# Binder mutations at the surface of a NifU family protein

The target is a SUF system NifU family Fe-S cluster assembly protein from Chloroflexota, or possibly one domain of it. Its site consists of several helices and neighbouring loops, and the binder is a 78-residue miniprotein.

Target sequence: MLGSGLDDLYQEVVMDHGSNPRNMNRLNDPDSTAHGFNPFCGDIVDVDLILNREGNDIEIISDIGFHGKGCAISLASASMMTEAVEGQSVNQANKIFADFHSMVTNKNVSLDNYNNLGDLEVLSGVANYPTRIKCALLGWHTLIAALKRDTNTVKTE

Starting binder sequence: HEEKLSKEELREIGKILFAAMMPLPPGEEIKEKFAAAARKLGKAAGKSQEEVEKHLANEPFSGEAFAFAYNLYRRLAQ

Backbone model:
């Protein structure tokens, strides 16, 4: 580690996920796929899901992959998204997204309010860069579209 | 006969790489610092100048250009 303190650790985690994304692969025979596009910077992402039911009302994201081309922030966010939601129920994935969305859209918010985010907290600094908020959210909006089985291309404004 | 980067130089390069991820679009100072850092990393890692410039000719701060520089940084910082 070349720096000291928590901010240096967060920076290294973000850079690593942007350069070496996890789960960056297409799935074989996915239950749902969605395609997302950020027209401002040209970022492209596909999200593939395998969904299993536990009980009558609970859908679980049993596997997730993404594939895309984009800036380091969009890749880092998508990479961390896949780790955060794999194995989670659809309801929990939506809750994680709501908390993440709130964190990146609100400057100077205490991270104590986002206990469920885990490693996603390293992206909190995105709130200081409004143009990067769309990059950080592209994969997440694409995930939500895949969960809804929406076949339209998702665009971040 | 490549020049070795000091620990302090690598630390500064790491800060430059992270700073380059955040603005969109990046300012000219950030673009220049990123390019200079990538050239130092490439020289220290034994990459030809032509290979480094090929990656830098991509859209600045694309995931591909950033990944090239960061992966050299990580290798050299070991």
């Amino acid at each position: 580690m070349l720096g000291s303190g928590l901010d240096d650790l967060y920076q290294e985690v973000v850079m690593d996920h942007g350069s070496n994304p996890r789960n960056m692969n297409r799935l074989n025979d996915p239950d749902s796929t969605a395609h997302g596009f950020n027209p401002f910077c040209g970022d492209i992402v596909d999200v593939d899901l395998i969904l299993n039911r536990e009980g009558n009302d609970i859908e679980i994201i049993s596997d997730i992959g993404f594939h895309g081309k984009g800036c380091a922030i969009s890749l880092a966010s998508a990479s961390m998204m896949t780790e955060a939601v794999e194995g989670q129920s659809v309801n929990q994935a939506n809750k994680i997204f709501a908390d993440f969305h709130s964190m990146v859209t609100n400057k100077n918010v205490s991270l104590d309010n986002y206990n469920n985010l885990g490693d996603l907290e390293v992206l909190s600094g995105v709130a200081n860069y409004p143009t990067r908020i769309k990059c950080a959210l592209l994969g997440w909006h694409t995930l939500i579209a895949a969960l809804k089985r929406d076949t339209n291309t998702v665009k971040t404004e | 006969h490549e020049e070795k980067l000091s620990k302090e130089e690598l630390r500064e390069i790491g800060k430059i790489l992270f700073a380059a991820m955040m603005p969109l679009p990046p300012g000219e100072e950030i673009k220049e610092k990123f390019a200079a850092a990538a050239r130092k990393l490439g020289k220290a890692a034994g990459k030809s100048q032509e290979e480094v410039e090929k990656h830098l000719a991509n859209e600045p701060f694309s995931g591909e250009a950033f990944a090239f520089a960061y992966n050299l940084y990580r290798r050299l910082a070991q």

All structures here are computed models, so every effect on binding is a prediction rather than a measurement.

At the start, binder helix 1 lays Phe18, Met21 and Met22 across a largely nonpolar target patch that includes Val14, Met15 and Ile73. The following loop meets target Thr131 and Arg132, while helix 4 runs along target Glu12, Asp16, Ser19 and Asn20. Each variant is made by mutating the running best binder and is compared with it.

## Helix 1, its adjoining loop and helix 4

The variant p.Phe18Tyr + p.Leu24Met + p.Arg74Gln comes out level with the starting design in the prediction. Tyr18 keeps the ring packing against target Gln11, Val14 and Met15, and Met24 adds target Cys41 to the leucine's contacts. Neutral Gln74 gives up a salt bridge to target Asp16. These effects may be small or may cancel, and none of the mutations is kept.

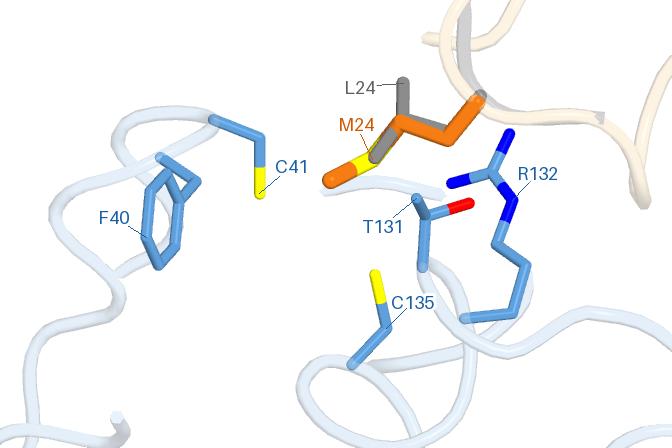
The p.Leu24Met site, with the old side chain gray, the new one orange, and target Phe40, Cys41, Thr131 and Arg132 blue. Dashes in these pictures mark polar contacts in a single prediction; the discussion ignores those that don't recur across predictions.

With p.Phe18Tyr + p.Leu24Gly, the prediction is again level and the starting design stays. Lacking a side chain, Gly24 only grazes the target, and binder Met21 and Met22 lose their backbone hydrogen bonds to target Arg132. The leucine's packing therefore appears dispensable, at least alongside Tyr18.

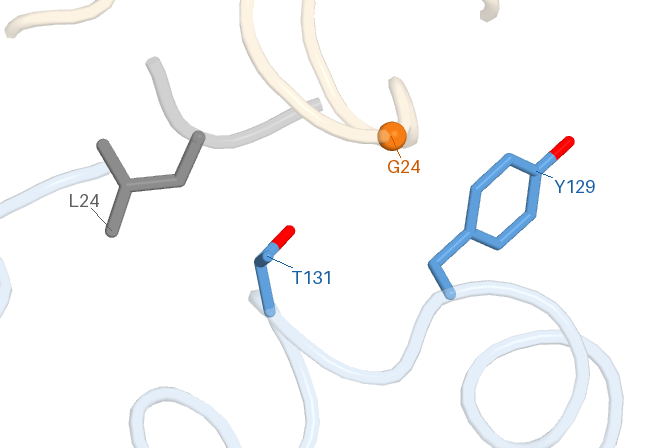
The p.Leu24Gly site near target Tyr129 and Thr131, with the old binder laid onto the new pose.

The pair p.Phe18Asn + p.Tyr73Arg comes out behind in the prediction. It removes a ring that packs on target Met15 and a tyrosine that hydrogen-bonds to target Glu12. Either loss could matter, but the variant cannot be placed reliably on the target, so its new contacts are unknown.

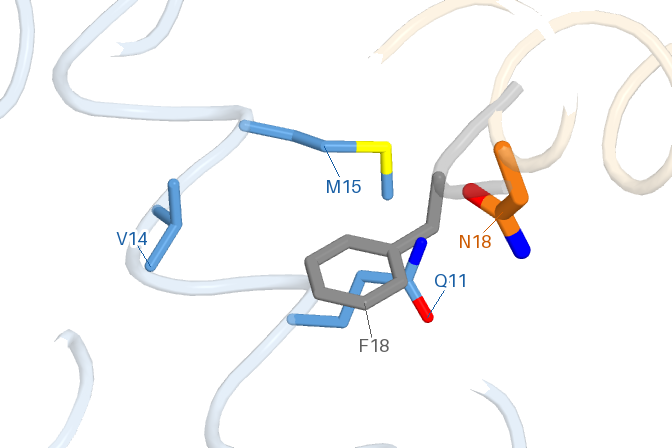
The p.Phe18Asn site with target Gln11, Val14 and Met15.

On its own, p.Glu64Ser leaves the prediction essentially unchanged and is not kept. Neither side chain makes lasting contact with the target, which suggests that this charge on helix 4 contributes little.

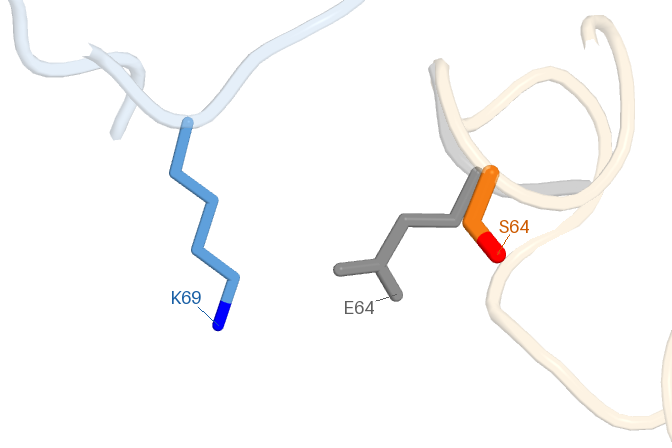
The p.Glu64Ser site with target Lys69.

The prediction for p.Tyr73His is level too. The shorter histidine loses the hydrogen bond to target Glu12, while binder Tyr70 gains packing on that residue. The bond seems either minor or compensated, and Tyr73 stays.

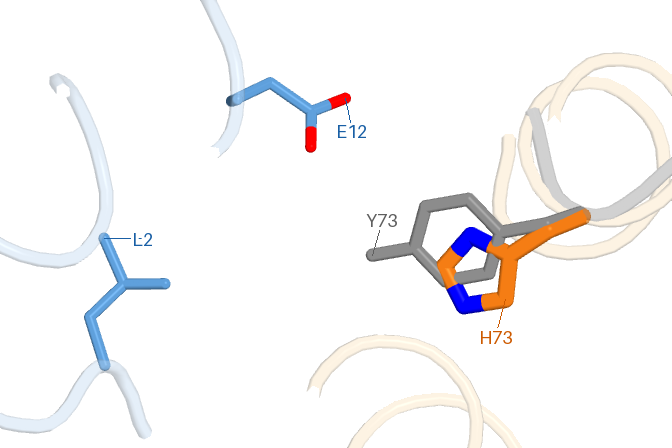
The p.Tyr73His site with target Leu2 and Glu12.

Combining p.Arg11Lys + p.Phe18Tyr + p.Leu24Gly gives a predicted tie with the starting design, which remains the running best. Lys11 just brushes target Asp8, and Tyr18 preserves the ring contacts. Gly24 sheds the leucine's packing, perhaps offset by gains elsewhere, such as binder Pro23 settling against target Cys71.

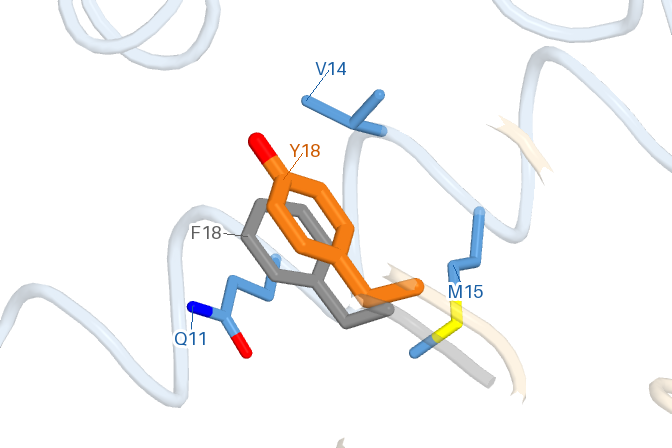
The p.Phe18Tyr site with target Gln11, Val14 and Met15.

The variant p.Leu10Val + p.Ala67Ile falls behind in the prediction and has no dependable modelled placement. Leu10 has no regular target contact, whereas Ala67 rests on target Ser19. A branched isoleucine might crowd that spot, or valine might disturb the binder's own packing; the two cannot be separated here.

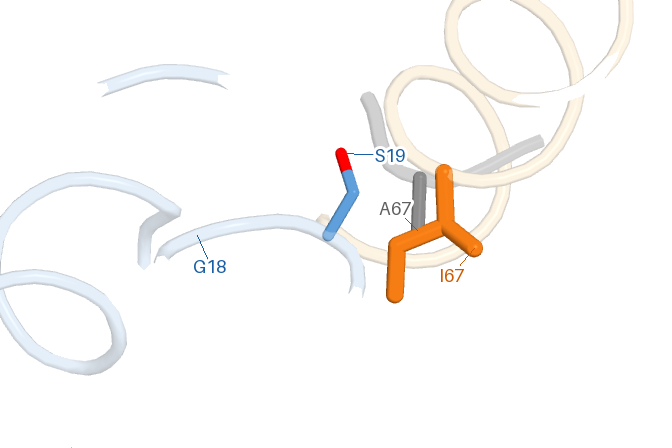
The p.Ala67Ile site with target Gly18 and Ser19.

## The middle of helix 1

The pair p.Phe18Tyr + p.Ala19Glu comes out ahead in the prediction and becomes the running best. Tyr18 covers target Gln11, Val14 and Met15 just as phenylalanine does, and position 19 makes no stable contact before or after. The contacts do not explain the gain, and earlier variants containing Tyr18 are only level.

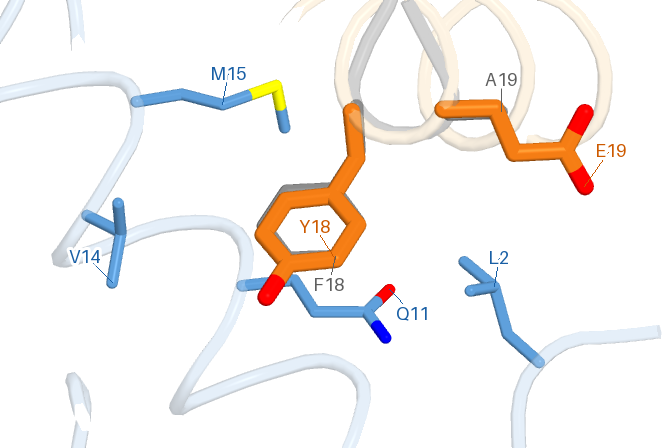
The p.Phe18Tyr + p.Ala19Glu sites with target Leu2, Gln11, Val14 and Met15.

From this new base, p.Tyr18Ser comes out behind in the prediction. Serine gains a hydrogen bond to target Gln11 and still touches Met15, but no longer reaches Val14. This single mutation suggests that a broad aromatic surface is worth more here than an added polar bond, consistent with the earlier Asn18 variant.

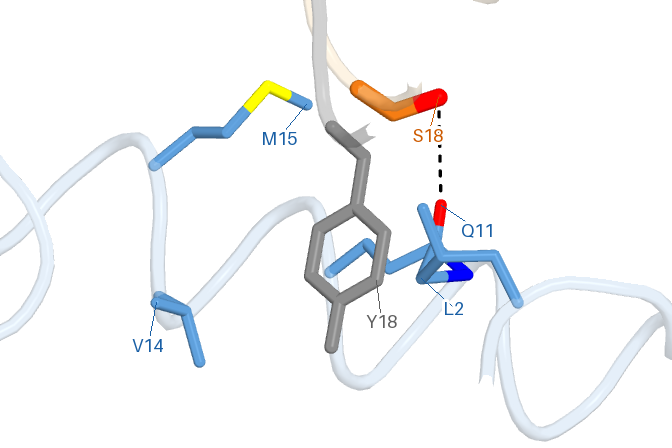
The p.Tyr18Ser site with target Gln11, Val14 and Met15.

## Helix 4 and the contact face of helix 1

The prediction puts p.Gly63Gln ahead, and the mutation is carried forward. Glycine makes a main-chain hydrogen bond with target Gly70. Glutamine instead bonds to the backbone of target Gly18 and lies against Leu75. Its length and amide tip probably suit a spot that offers both nonpolar surface and an available backbone partner.

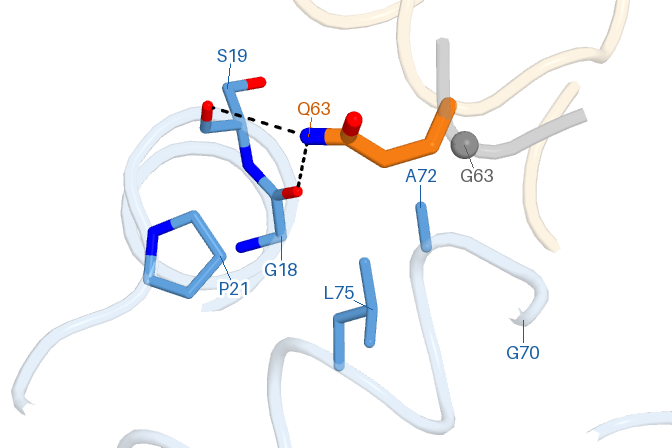
The p.Gly63Gln site with target Gly18, Gly70 and Leu75.

Next, p.Lys15Tyr + p.Arg74Gln comes out far behind in the prediction. Tyr15 hydrogen-bonds to target Asp8, which the lysine only skims, while Gln74 loses the salt bridge to target Asp16. Removing two positive charges beside an acidic helix is a plausible cause. Gln74 also appears in an earlier level variant, so the lost bridge alone is an unconvincing explanation.

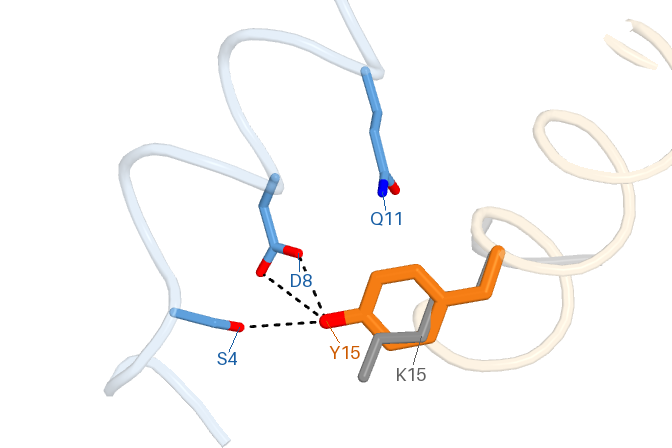
The p.Lys15Tyr site with target Ser4, Asp8 and Gln11.

Also far behind in the prediction is p.Leu17Tyr + p.Met22Tyr. Position 17 stays in marginal contact with target Met15, and Tyr22 retains the methionine's contacts with target Ile73, Tyr129 and Arg132 while adding Val126. These contacts do not account for the drop, although either rigid ring may fit less comfortably than the chain it replaces.

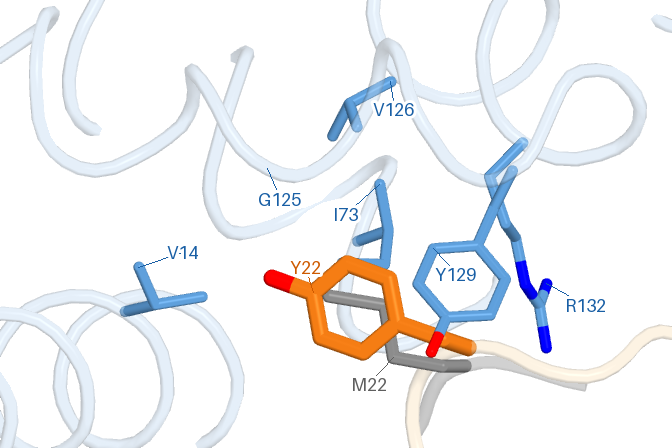
The p.Met22Tyr site with target Ile73, Val126, Tyr129 and Arg132.

## The loops and the end of helix 1

The variant p.Pro23Asn + p.Leu24Gly + p.Asn58Lys moves ahead in the prediction, and all three mutations are kept. Position 23 trades a backbone hydrogen bond to target Arg132 for packing on Tyr129. Leu24, by now resting only on target Cys41, gives way to a glycine whose backbone bonds to target Thr131. Binder Glu19 gains a hydrogen bond to target Tyr129, while position 58 has no steady partner. A more flexible loop may allow this rearrangement, but no single mutation can be credited.

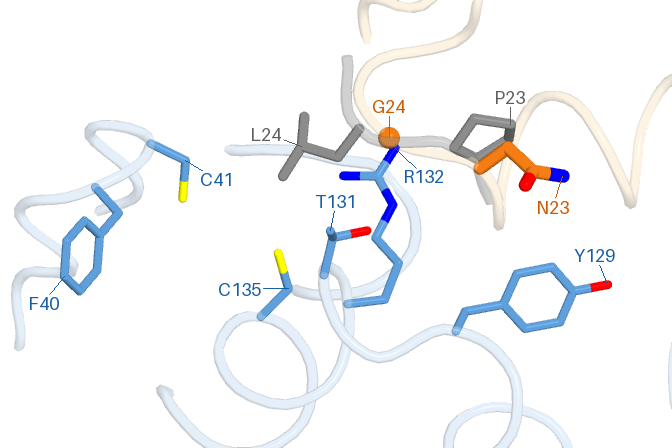
The p.Pro23Asn + p.Leu24Gly sites with target Cys41, Tyr129, Thr131 and Arg132.

For p.Met21Ile the predicted outcome is level, so methionine stays. Isoleucine loses target Val14 and Met15 but keeps Ala72, Ile73 and the backbone bond to Arg132. A shorter hydrophobic side chain apparently suffices here.

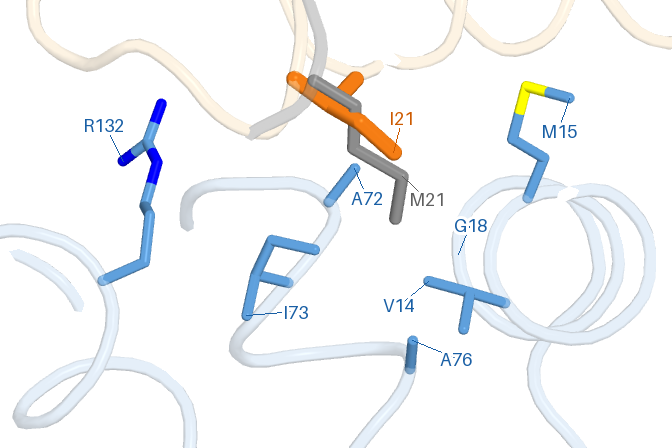
The p.Met21Ile site with target Val14, Met15, Ala72 and Ile73.

## Along helices 1 and 4

With p.Gly14Met + p.Arg74His, the design comes out ahead in the prediction and becomes the running best. Where glycine hardly reaches target Met15, binder Met14 lies against target Asp8, Glu12 and Met15. Binder Lys15 gains a salt bridge to target Asp8 and a hydrogen bond to Gln11, although Tyr18 loses target Val14. Position 74 now lacks a stable contact as either residue. Filling the space beside glycine is the likelier cause, though it is not tested alone.

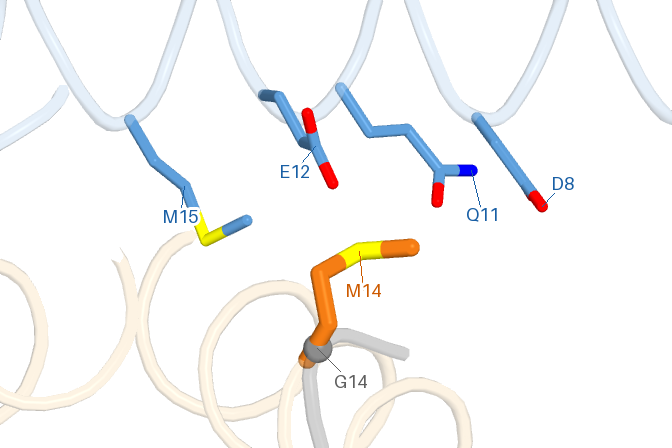
The p.Gly14Met site with target Asp8, Gln11, Glu12 and Met15.

The combination p.Lys15Leu + p.Met22Ile + p.Ala67Thr ends up behind in the prediction. Leucine cannot make the lysine's polar bonds to target Asp8 and Gln11, Ile22 loses target Val126, and binder Glu19 loses its bond to target Tyr129. Thr67 still sits on target Ser19, so the visible losses lie along helix 1.

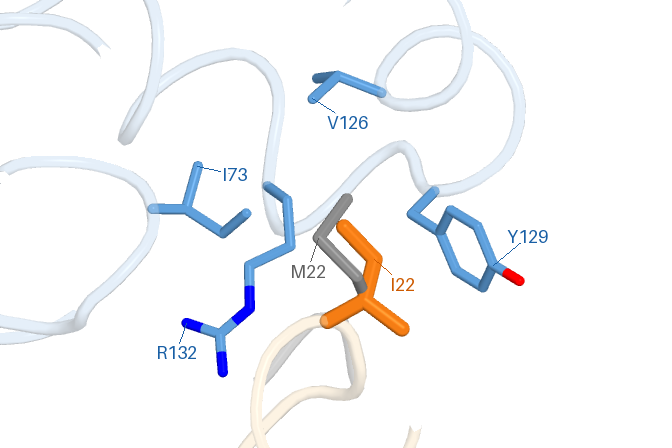
The p.Met22Ile site with target Ile73, Val126, Tyr129 and Arg132.

The prediction places p.Arg11Lys + p.Lys15Arg + p.Gln63Tyr far behind. In the running best, both Arg11 and Lys15 form salt bridges with target Asp8, and neither replacement holds a contact despite keeping the charge. Tyr63 retains the glutamine's partners and adds a bond to the backbone of target Ser19. Side-chain geometry around target Asp8 may therefore matter, though a cost from the bulky tyrosine cannot be excluded.

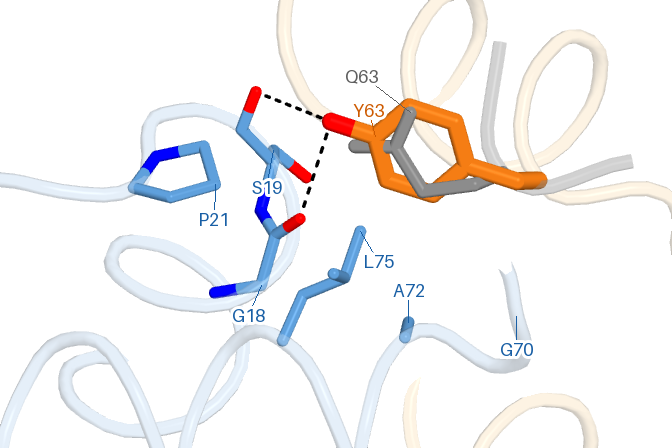
The p.Gln63Tyr site with target Gly18, Ser19, Ala72 and Leu75.

The pair p.Met14Gln + p.Met22Gln comes out far behind in the prediction. Gln14 exchanges the methionine's packing for a hydrogen bond to the backbone of target Asp8, and Gln22 loses target Ile73 and Val126. Binder Lys15, Glu19 and Met21 also lose hydrogen bonds. Because glutamine resembles methionine in length, its polarity is the probable problem.

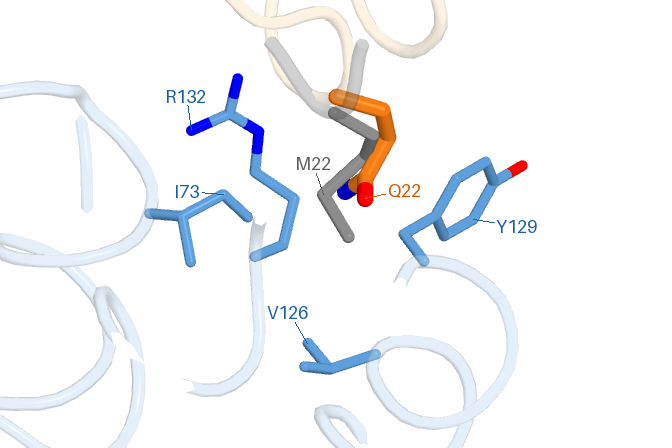
The p.Met22Gln site with target Ile73, Val126, Tyr129 and Arg132.

Likewise, p.Met22Gln + p.Asn71Phe lands far behind in the prediction, without a trustworthy pose from which to read contacts. Phenylalanine cannot reproduce the side-chain hydrogen bond from binder Asn71 to target Asn20. Both Gln22 variants fare poorly, which suggests a preference for a nonpolar residue there, although neither isolates it.

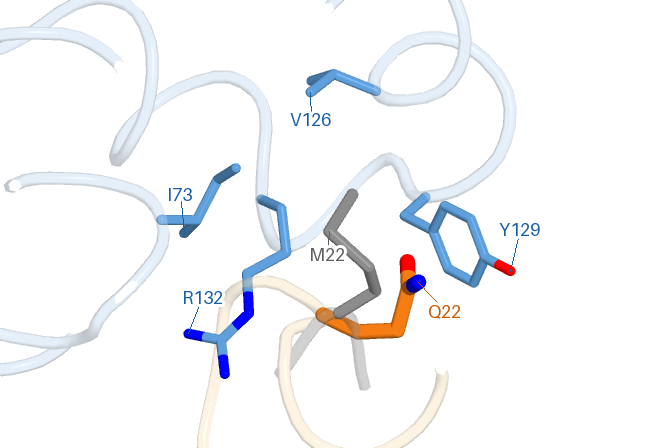
The p.Met22Gln site near target Ile73, Val126 and Tyr129, with the variant laid onto the earlier design's pose.

## The whole interface

The overall best design carries p.Gly14Met + p.Phe18Tyr + p.Ala19Glu + p.Pro23Asn + p.Leu24Gly + p.Asn58Lys + p.Gly63Gln + p.Arg74His. It comes out far ahead of the start in the prediction, with a confidently modelled interface.

Final binder sequence: HEEKLSKEELREIMKILYEAMMNGPPGEEIKEKFAAAARKLGKAAGKSQEEVEKHLAKEPFSQEAFAFAYNLYHRLAQ

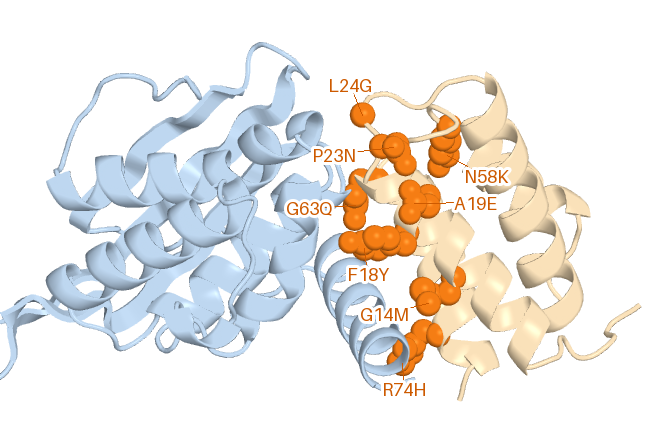
The final complex, with the target pale blue, the binder pale orange and side chains that differ from the start as orange spheres.

On binder helix 1, the predictions favor a largely hydrophobic face: Met14 and an aromatic residue at 18 over target Met15, methionine or isoleucine at 21 against target Ala72 and Ile73, and Met22 against target Ile73, Val126 and Tyr129. At its edges, binder Arg11 and Lys15 pair with target Asp8, and Glu19 bonds to target Tyr129. The adjoining loop needs no large side chain at 24.

On helix 4, they favor Gln63 reaching target Gly18 and Leu75, the only gain traced to a single mutation. Binder Phe66 and Tyr70, never varied, add aromatic cover over target Met15, while small Ala67 and polar Asn71 meet target Ser19 and Asn20. Binder positions 64, 73 and 74 appear more tolerant.

The predictions argue most directly against a small polar residue at binder position 18. Less certainly, because the mutations come in combination, they also disfavor replacing Met14 or Met22, disturbing Arg11 and Lys15, and adding bulk at 17, 67 or 71.